User: An aromatic, greasy patch featuring a helix-borne tryptophan marks this site on an L,D-transpeptidase family protein from Nitratireductor sp. How does my 84-residue minibinder meet it?

Target: MRSLLVSVLISFTLSCSAIARDIWVTPPDPVTLVRVIKSQRILELWRGDERIRTYVISLGRNPVGPKSREGDSRTPEGRYFLDFRKSDSVAYKAFHISYPTPAQRAAARAAGESAGGSIMIHGQWDGYGWLGWLMQNYDWTNGCIGLANRDIDEMWDMIGWNTPVEILP

Starting binder: DIKEEIKEKAIELAMKALRGEITKEQLLEEVSRLVYSNLPKSEAKEFLFKTMMKIAPFFVLVEKKGVGKTDEEREELLREMLFQ

Modelled complex:
């Protein structure tokens, strides 16, 4: 029993969970672009031509190169949208990124693979907040983009439905 | 082996944190100090991360899920997690 429980719980900590979607109303004067720069481990918020915020992020455990298949632990590259969000997430709060595109899904299928999905911008796993600086200095996700909880709280009030996301190398 | 010694000390510190004798932040700082004082810099960051990524779910299991009835049972669970 103890060995089975330990194995199950270790596996549990690696999952990005899908949860019921929130009703999402675009705020007045919203952010117009979210830009992720993977090589710099930053996420920028833009309003028109003005960069109004920069956050430190964590990536998937295989951070170099675009995501092309389920299980590769890569964070996608390209242009997407934040198409829904979840305030009741095991990772605090989450925005869903519209990966894969139809083209990416078709390319994976032609290679006999799934493109994967459920790529989020999210906060910290429940009970892990005390690890602070350690989590911010390591790529701990399965391909999602991880932020500090206070940073995603700030984003939450500024981001409207279907905001463009640009994820660069 | 120095890595085994650090893991044993980390268990001691984690049990102190569970009992409220130190904070979890103090646990992280002391284990970090032990790792960086005793391992080459090239190995230290990953070893610290891997160790703490086992200790964090241990606290979730014990504090939020109620696993383990005694300090001995809880310590045994953590040892299994760190040395597997």
């Amino acid at each position: 029993m103890r060995s089975l429980l330990v194995s199950v719980l270790i596996s549990f900590t690696l999952s990005c969970s899908a949860i019921a979607r929130d009703i999402w109303v675009t705020p007045p004067d919203p952010v117009t672009l979210v830009r992720v720069i993977k090589s710099q481990r930053i996420l920028e918020l833009w309003r028109g031509d003005e960069r109004i915020r920069t956050y430190v992020i964590s990536l998937g455990r295989n951070p170099v190169g675009p995501k092309s298949r389920e299980g590769d632990s890569r964070t996608p590259e390209g242009r997407y949208f934040l198409d829904f969000r979840k305030s009741d997430s095991v990772a605090y709060k989450a925005f869903h990124i519209s990966y894969p595109t139809p083209a990416q899904r078709a390319a994976a299928r032609a290679a006999g693979e799934s493109a994967g999905g459920s790529i989020m911008i999210h906060g910290q796993w429940d009970g892990y907040g005390w690890l602070g600086w350690l989590m911010q200095n390591y790529d701990w996700t399965n391909g999602c983009i991880g932020l500090a909880n206070r940073d995603i709280d700030e984003m939450w009030d500024m981001i409207g439905w279907n905001t463009p996301v640009e994820i660069l190398p | 082996d120095i890595k085994e010694e650090i893991k044993e000390k980390a268990i001691e510190l984690a049990m102190k944190a569970l009992r409220g004798e130190i904070t979890k932040e103090q646990l992280l700082e002391e284990v970090s100090r032990l790792v960086y004082s005793n391992l080459p810099k090239s190995e230290a960051k990953e070893f610290l991360f891997k160790t703490m990524m086992k200790i964090a779910p241990f606290f979730v299991l014990v504090e939020k899920k109620g696993v383990g009835k005694t300090d001995e049972e809880r310590e045994e669970l953590l040892r299994e997690m760190l040395f597997q």

Advisor: Every structure here is computed, and every verdict on binding is a prediction from a modelled interface, not a measurement. That tryptophan, target Trp130, lies against Lys24, Leu27 and Leu28 of binder helix 2 and Met52 and Phe59 of helix 3. Helix 3 also reaches target Leu134 and loop residues including Asp126, Tyr128 and Tyr138. Each variant is built on the template, meaning the best design so far.

User: What happens with leucine 27 to methionine and leucine 28 to isoleucine?

Advisor: Predicted affinity decreases sharply. Both leucines rest on target Trp130, with Leu28 also reaching target Leu131 and Trp133, whereas the variant cannot be placed reliably. The replacements are still hydrophobic, so shape probably matters here.

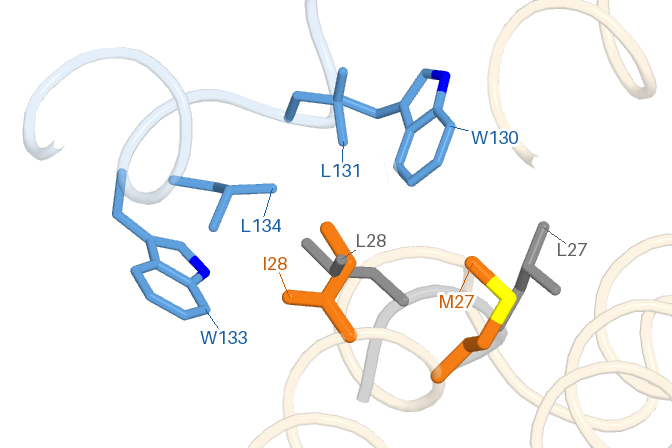
Leucine 27 to methionine and leucine 28 to isoleucine, with old side chains gray, new ones orange, and target Trp130, Leu131, Trp133 and Leu134 blue. In every panel, a dashed line is a polar contact in that particular model; a bond that most other predictions lack is treated as absent in the text.

User: And leucine 48 to tryptophan with lysine 64 to asparagine?

Advisor: There is a large decrease in predicted affinity. In the template, Leu48 touches target Leu134 and Lys64 forms a salt bridge with target Asp126. No dependable complex emerges, and either the added bulk or the lost charge could be responsible.

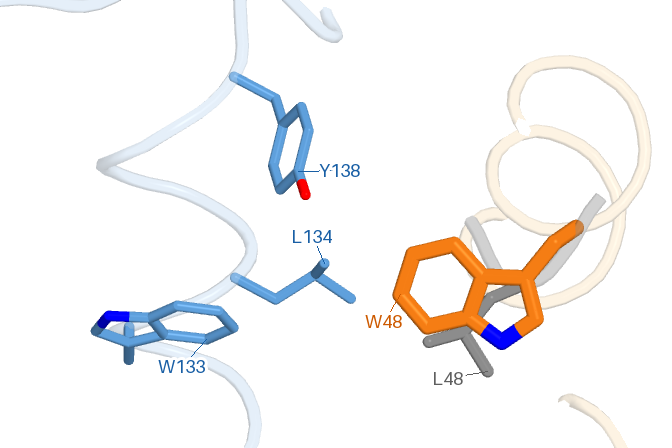
Leucine 48 to tryptophan, beside target Trp133, Leu134 and Tyr138.

User: What about glutamate 46 to phenylalanine and proline 57 to arginine?

Advisor: Predicted affinity increases, and this becomes the template. Glu46 only grazes target Tyr138, while Phe46 packs against it and adds a backbone hydrogen bond. Arg57 touches target Tyr128 less than proline does, though removing a proline may steady helix 3. Elsewhere, binder Ala56 gains target Leu131 and Val60 gains target Tyr128, while helix 2 leaves target Trp133. Either substitution could supply the benefit.

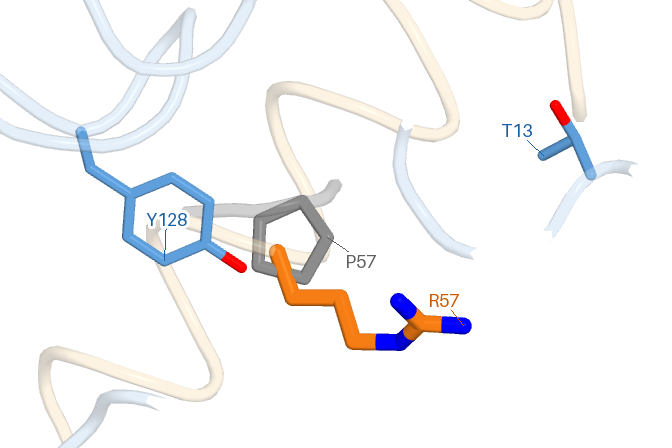
Proline 57 to arginine, with target Thr13 and Tyr128.

User: Lysine 41 to leucine and phenylalanine 59 to leucine?

Advisor: The pair increases predicted affinity, so both carry forward. Position 41 has no lasting target contact either way. Leu59 keeps the contact with target Trp130, and binder Val60 now meets target Gly127. The smaller side chain may let the helix settle better, but its effect is not isolated.

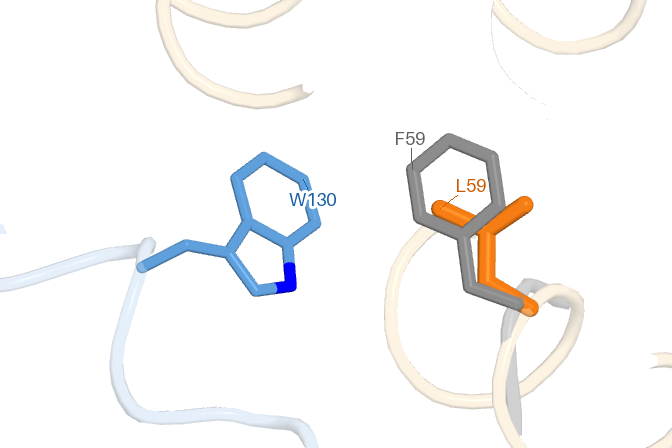
Phenylalanine 59 to leucine, beside target Trp130.

User: How about phenylalanine 46 to methionine with leucine 48 to tyrosine?

Advisor: Predicted affinity is essentially unchanged, and the template stays. Met46 preserves the packing and backbone hydrogen bond with target Tyr138, and Tyr48 still covers target Leu134, although binder Phe49 loses target Met135. Both positions seem to accept another side chain with ample nonpolar surface.

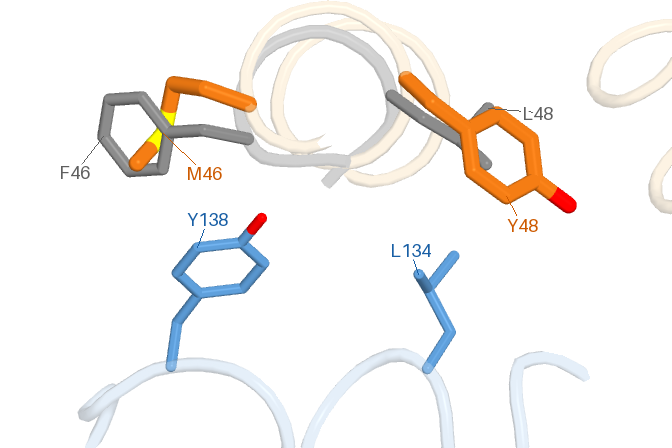
Phenylalanine 46 to methionine and leucine 48 to tyrosine, with target Leu134 and Tyr138.

User: What do glutamate 30 to methionine and serine 32 to lysine do?

Advisor: They increase predicted affinity and enter the template. Neither helix 2 position holds a steady contact with the target before or after, so the contacts do not explain the gain.

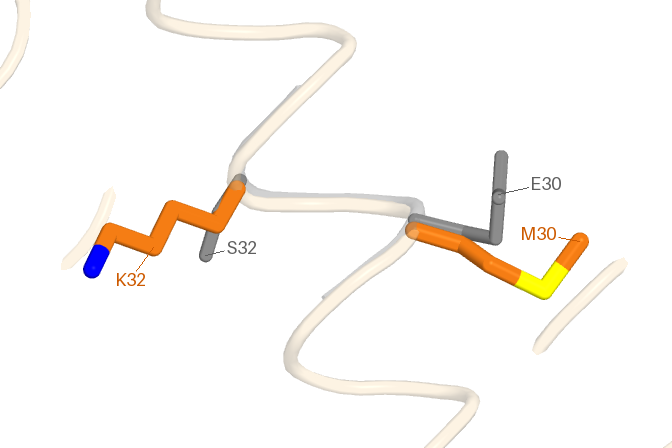
Glutamate 30 to methionine and serine 32 to lysine, with no target residue near enough to draw.

User: And glutamate 25 to aspartate with methionine 53 to leucine?

Advisor: Predicted affinity decreases greatly. Position 25 just brushes target Trp130 in both forms. Met53 spans target Tyr128 and Met135, but Leu53 reaches only Tyr128. That suggests methionine's length and flexibility suit this spot, though Asp25 may share the cost.

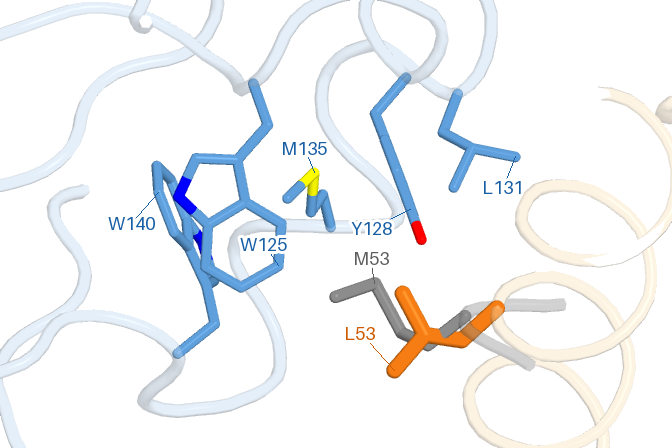
Methionine 53 to leucine, among target Trp125, Tyr128, Leu131, Met135 and Trp140.

User: Alanine 56 to tryptophan and arginine 57 to isoleucine?

Advisor: A steep decrease in predicted affinity follows. Little Ala56 nestles among target Tyr128, Trp130 and Leu131, while Arg57 hardly meets Tyr128. The variant has no trustworthy placement, plausibly because an indole ring cannot fit where a methyl group sits.

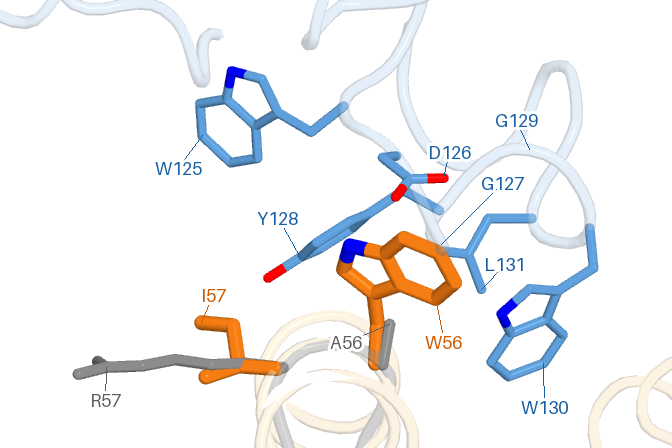
Alanine 56 to tryptophan and arginine 57 to isoleucine, overlaid on the template's pose near target Tyr128, Trp130 and Leu131.

User: What about phenylalanine 46 to glutamate and leucine 59 to phenylalanine?

Advisor: Restoring these starting residues decreases predicted affinity substantially. Glu46 gives up most of the contact with target Tyr138, while Phe59 still meets target Trp130. Other contacts shift: binder Leu28 loses Trp130, and Phe49 trades target Met135 for Leu134 and Trp140. A carboxylate is probably a poor cover for the tyrosine ring, but the two reversions cannot be separated.

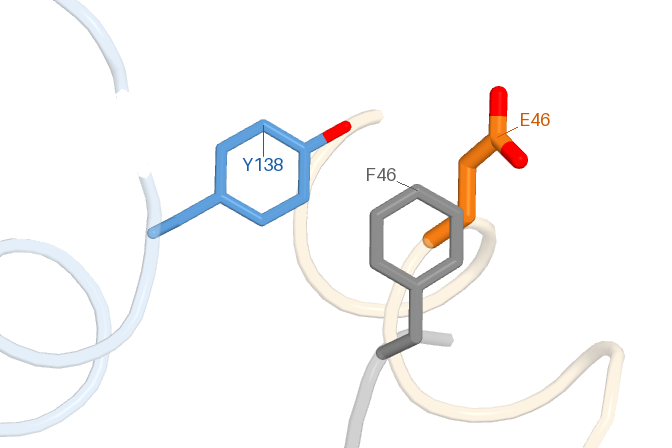
Phenylalanine 46 to glutamate, beside target Tyr138.

User: How does glutamate 25 to arginine fare with leucine 48 to lysine?

Advisor: Predicted affinity decreases markedly, leaving the binder's position uncertain. Glu25 only skims target Trp130, whereas Leu48 lies on target Leu134. A charged lysine may suit that nonpolar neighbour less than leucine or tyrosine does, although Arg25 could also contribute.

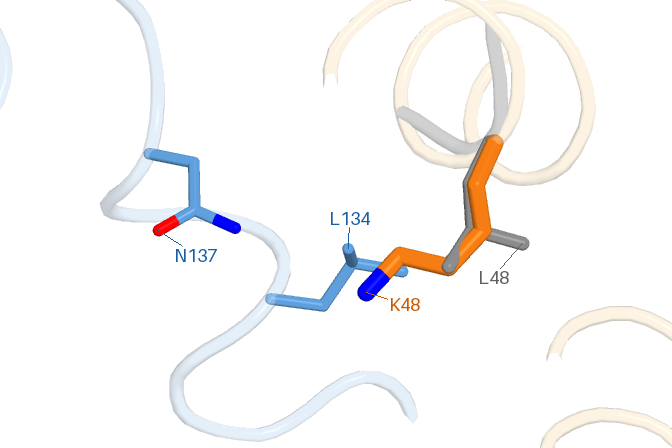
Leucine 48 to lysine, overlaid on the template's pose near target Leu134 and Asn137.

User: Glutamine 26 to glutamate and phenylalanine 46 to lysine?

Advisor: Here predicted affinity decreases. Position 26 makes no steady target contact in either form. Lys46 still lies along target Tyr138 and makes a backbone hydrogen bond to it, so lost contact is not the explanation. An uncharged, hydrophobic partner may simply serve that ring better.

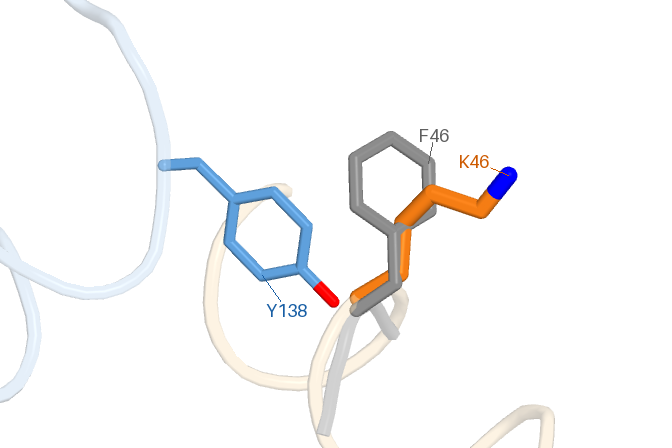
Phenylalanine 46 to lysine, beside target Tyr138.

User: What comes of lysine 24 to phenylalanine and methionine 52 to valine?

Advisor: The decrease in predicted affinity is large. Lys24 flanks target Trp130, and Met52 bridges target Trp130, Leu131 and Leu134. No reliable arrangement is found for the variant. Short, branched valine may leave that space underfilled, though the change at 24 could matter too.

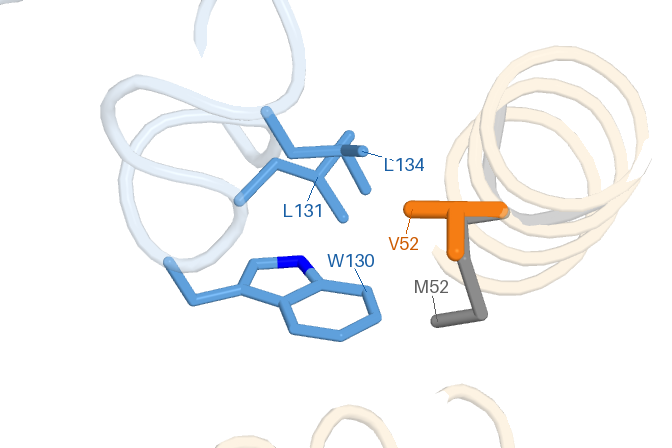
Methionine 52 to valine, overlaid on the template's pose among target Trp130, Leu131 and Leu134.

User: And alanine 56 to arginine with lysine 64 to valine?

Advisor: Predicted affinity decreases heavily, with no convincing docked structure. Arginine puts a long, charged chain in alanine's niche among target Tyr128, Trp130 and Leu131, and valine cannot keep the salt bridge to target Asp126. Crowding and lost charge pairing are both plausible causes.

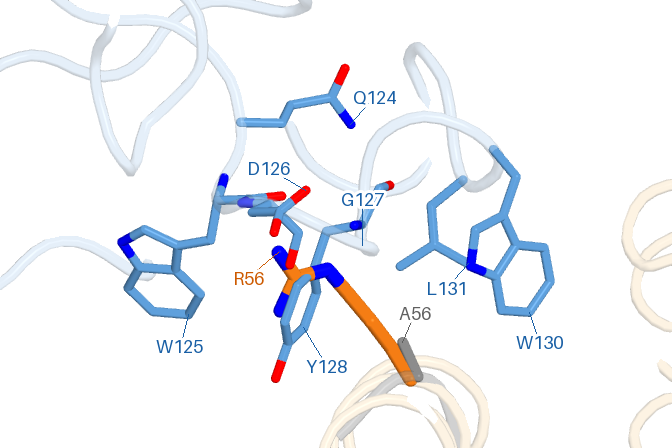
Alanine 56 to arginine, overlaid on the template's pose near target Asp126, Tyr128, Trp130 and Leu131.

User: Phenylalanine 49 to glutamine and leucine 59 to valine?

Advisor: Together they decrease predicted affinity strongly. Phe49 sits against target Met135 and Tyr138, and Leu59 against target Trp130. The variant's contacts cannot be assigned with confidence, but a polar amide and a shorter side chain would likely weaken both hydrophobic patches.

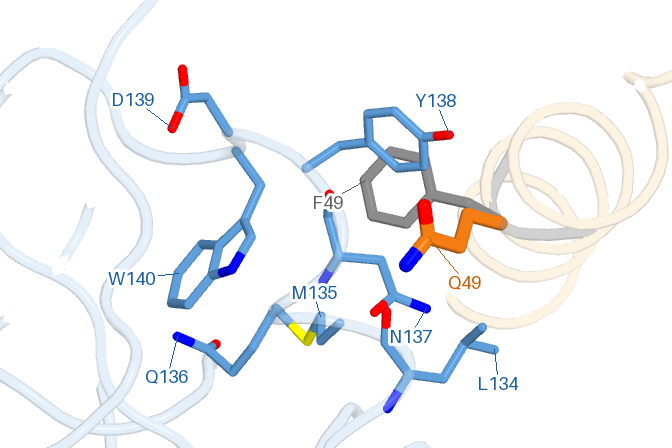
Phenylalanine 49 to glutamine, overlaid on the template's pose near target Leu134, Met135, Tyr138 and Trp140.

User: What about methionine 52 to phenylalanine and arginine 57 to tyrosine?

Advisor: Predicted affinity decreases by a wide margin, and the complex is not confidently modelled. Arg57 is marginal to target Tyr128, while Met52 fits among target Trp130, Leu131 and Leu134. Perhaps neither a rigid ring nor valine can match methionine's shape there, although neither is tested alone.

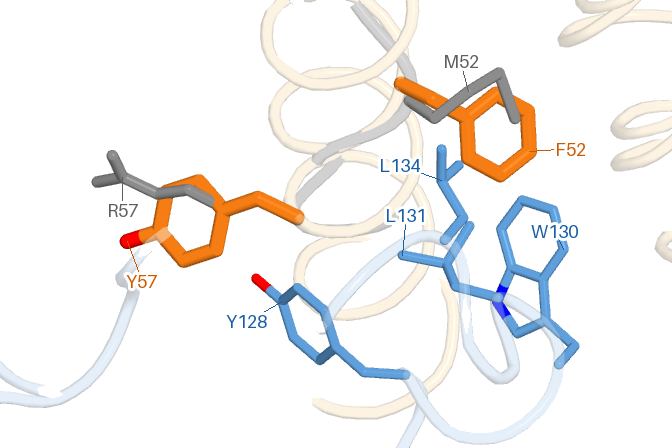
Methionine 52 to phenylalanine and arginine 57 to tyrosine, overlaid on the template's pose near target Tyr128, Trp130, Leu131 and Leu134.

User: Which design is best overall?

Advisor: It is the template carrying Met30, Lys32, Leu41, Phe46, Arg57 and Leu59. Its predicted affinity is far above that of the start, and its interface is modelled with confidence.

Final binder: DIKEEIKEKAIELAMKALRGEITKEQLLEMVKRLVYSNLPLSEAKFFLFKTMMKIARFLVLVEKKGVGKTDEEREELLREMLFQ

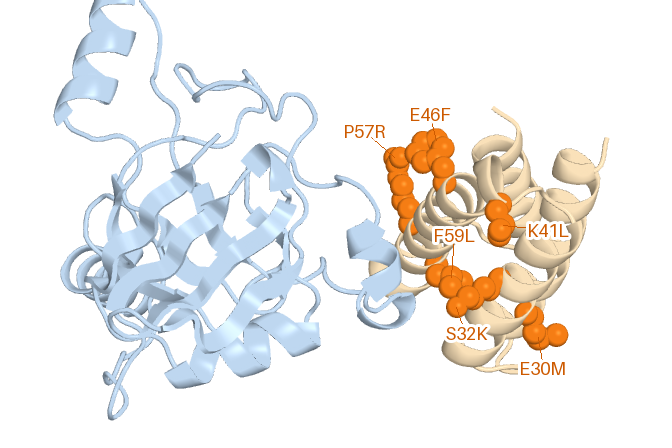
The whole final complex, with the target pale blue, the binder pale orange and side chains that differ from the start as orange spheres.

User: So what does this target want from a binder?

Advisor: The predictions favor a closely fitted hydrophobic face, though paired substitutions make each position's preference an inference. Binder Lys24, Leu27, Leu28 and Leu59 surround target Trp130. At the centre, the models favor flexible methionines at 52 and 53 and a tiny alanine at 56, together covering target Tyr128, Trp130, Leu131, Leu134 and Met135.

Target Tyr138 is best served by binder Phe49 and by phenylalanine or methionine at 46, and target Leu134 by leucine or tyrosine at 48. At the other end, binder Val60 meets target Gly127 and Tyr128, and Lys64 supplies a positive charge for target Asp126.

The predictions argue against charge at 46 or 48, a polar residue at 49, bulk at 56, reshaping the leucines at 27 and 28 or the central methionines, and giving up the salt bridge.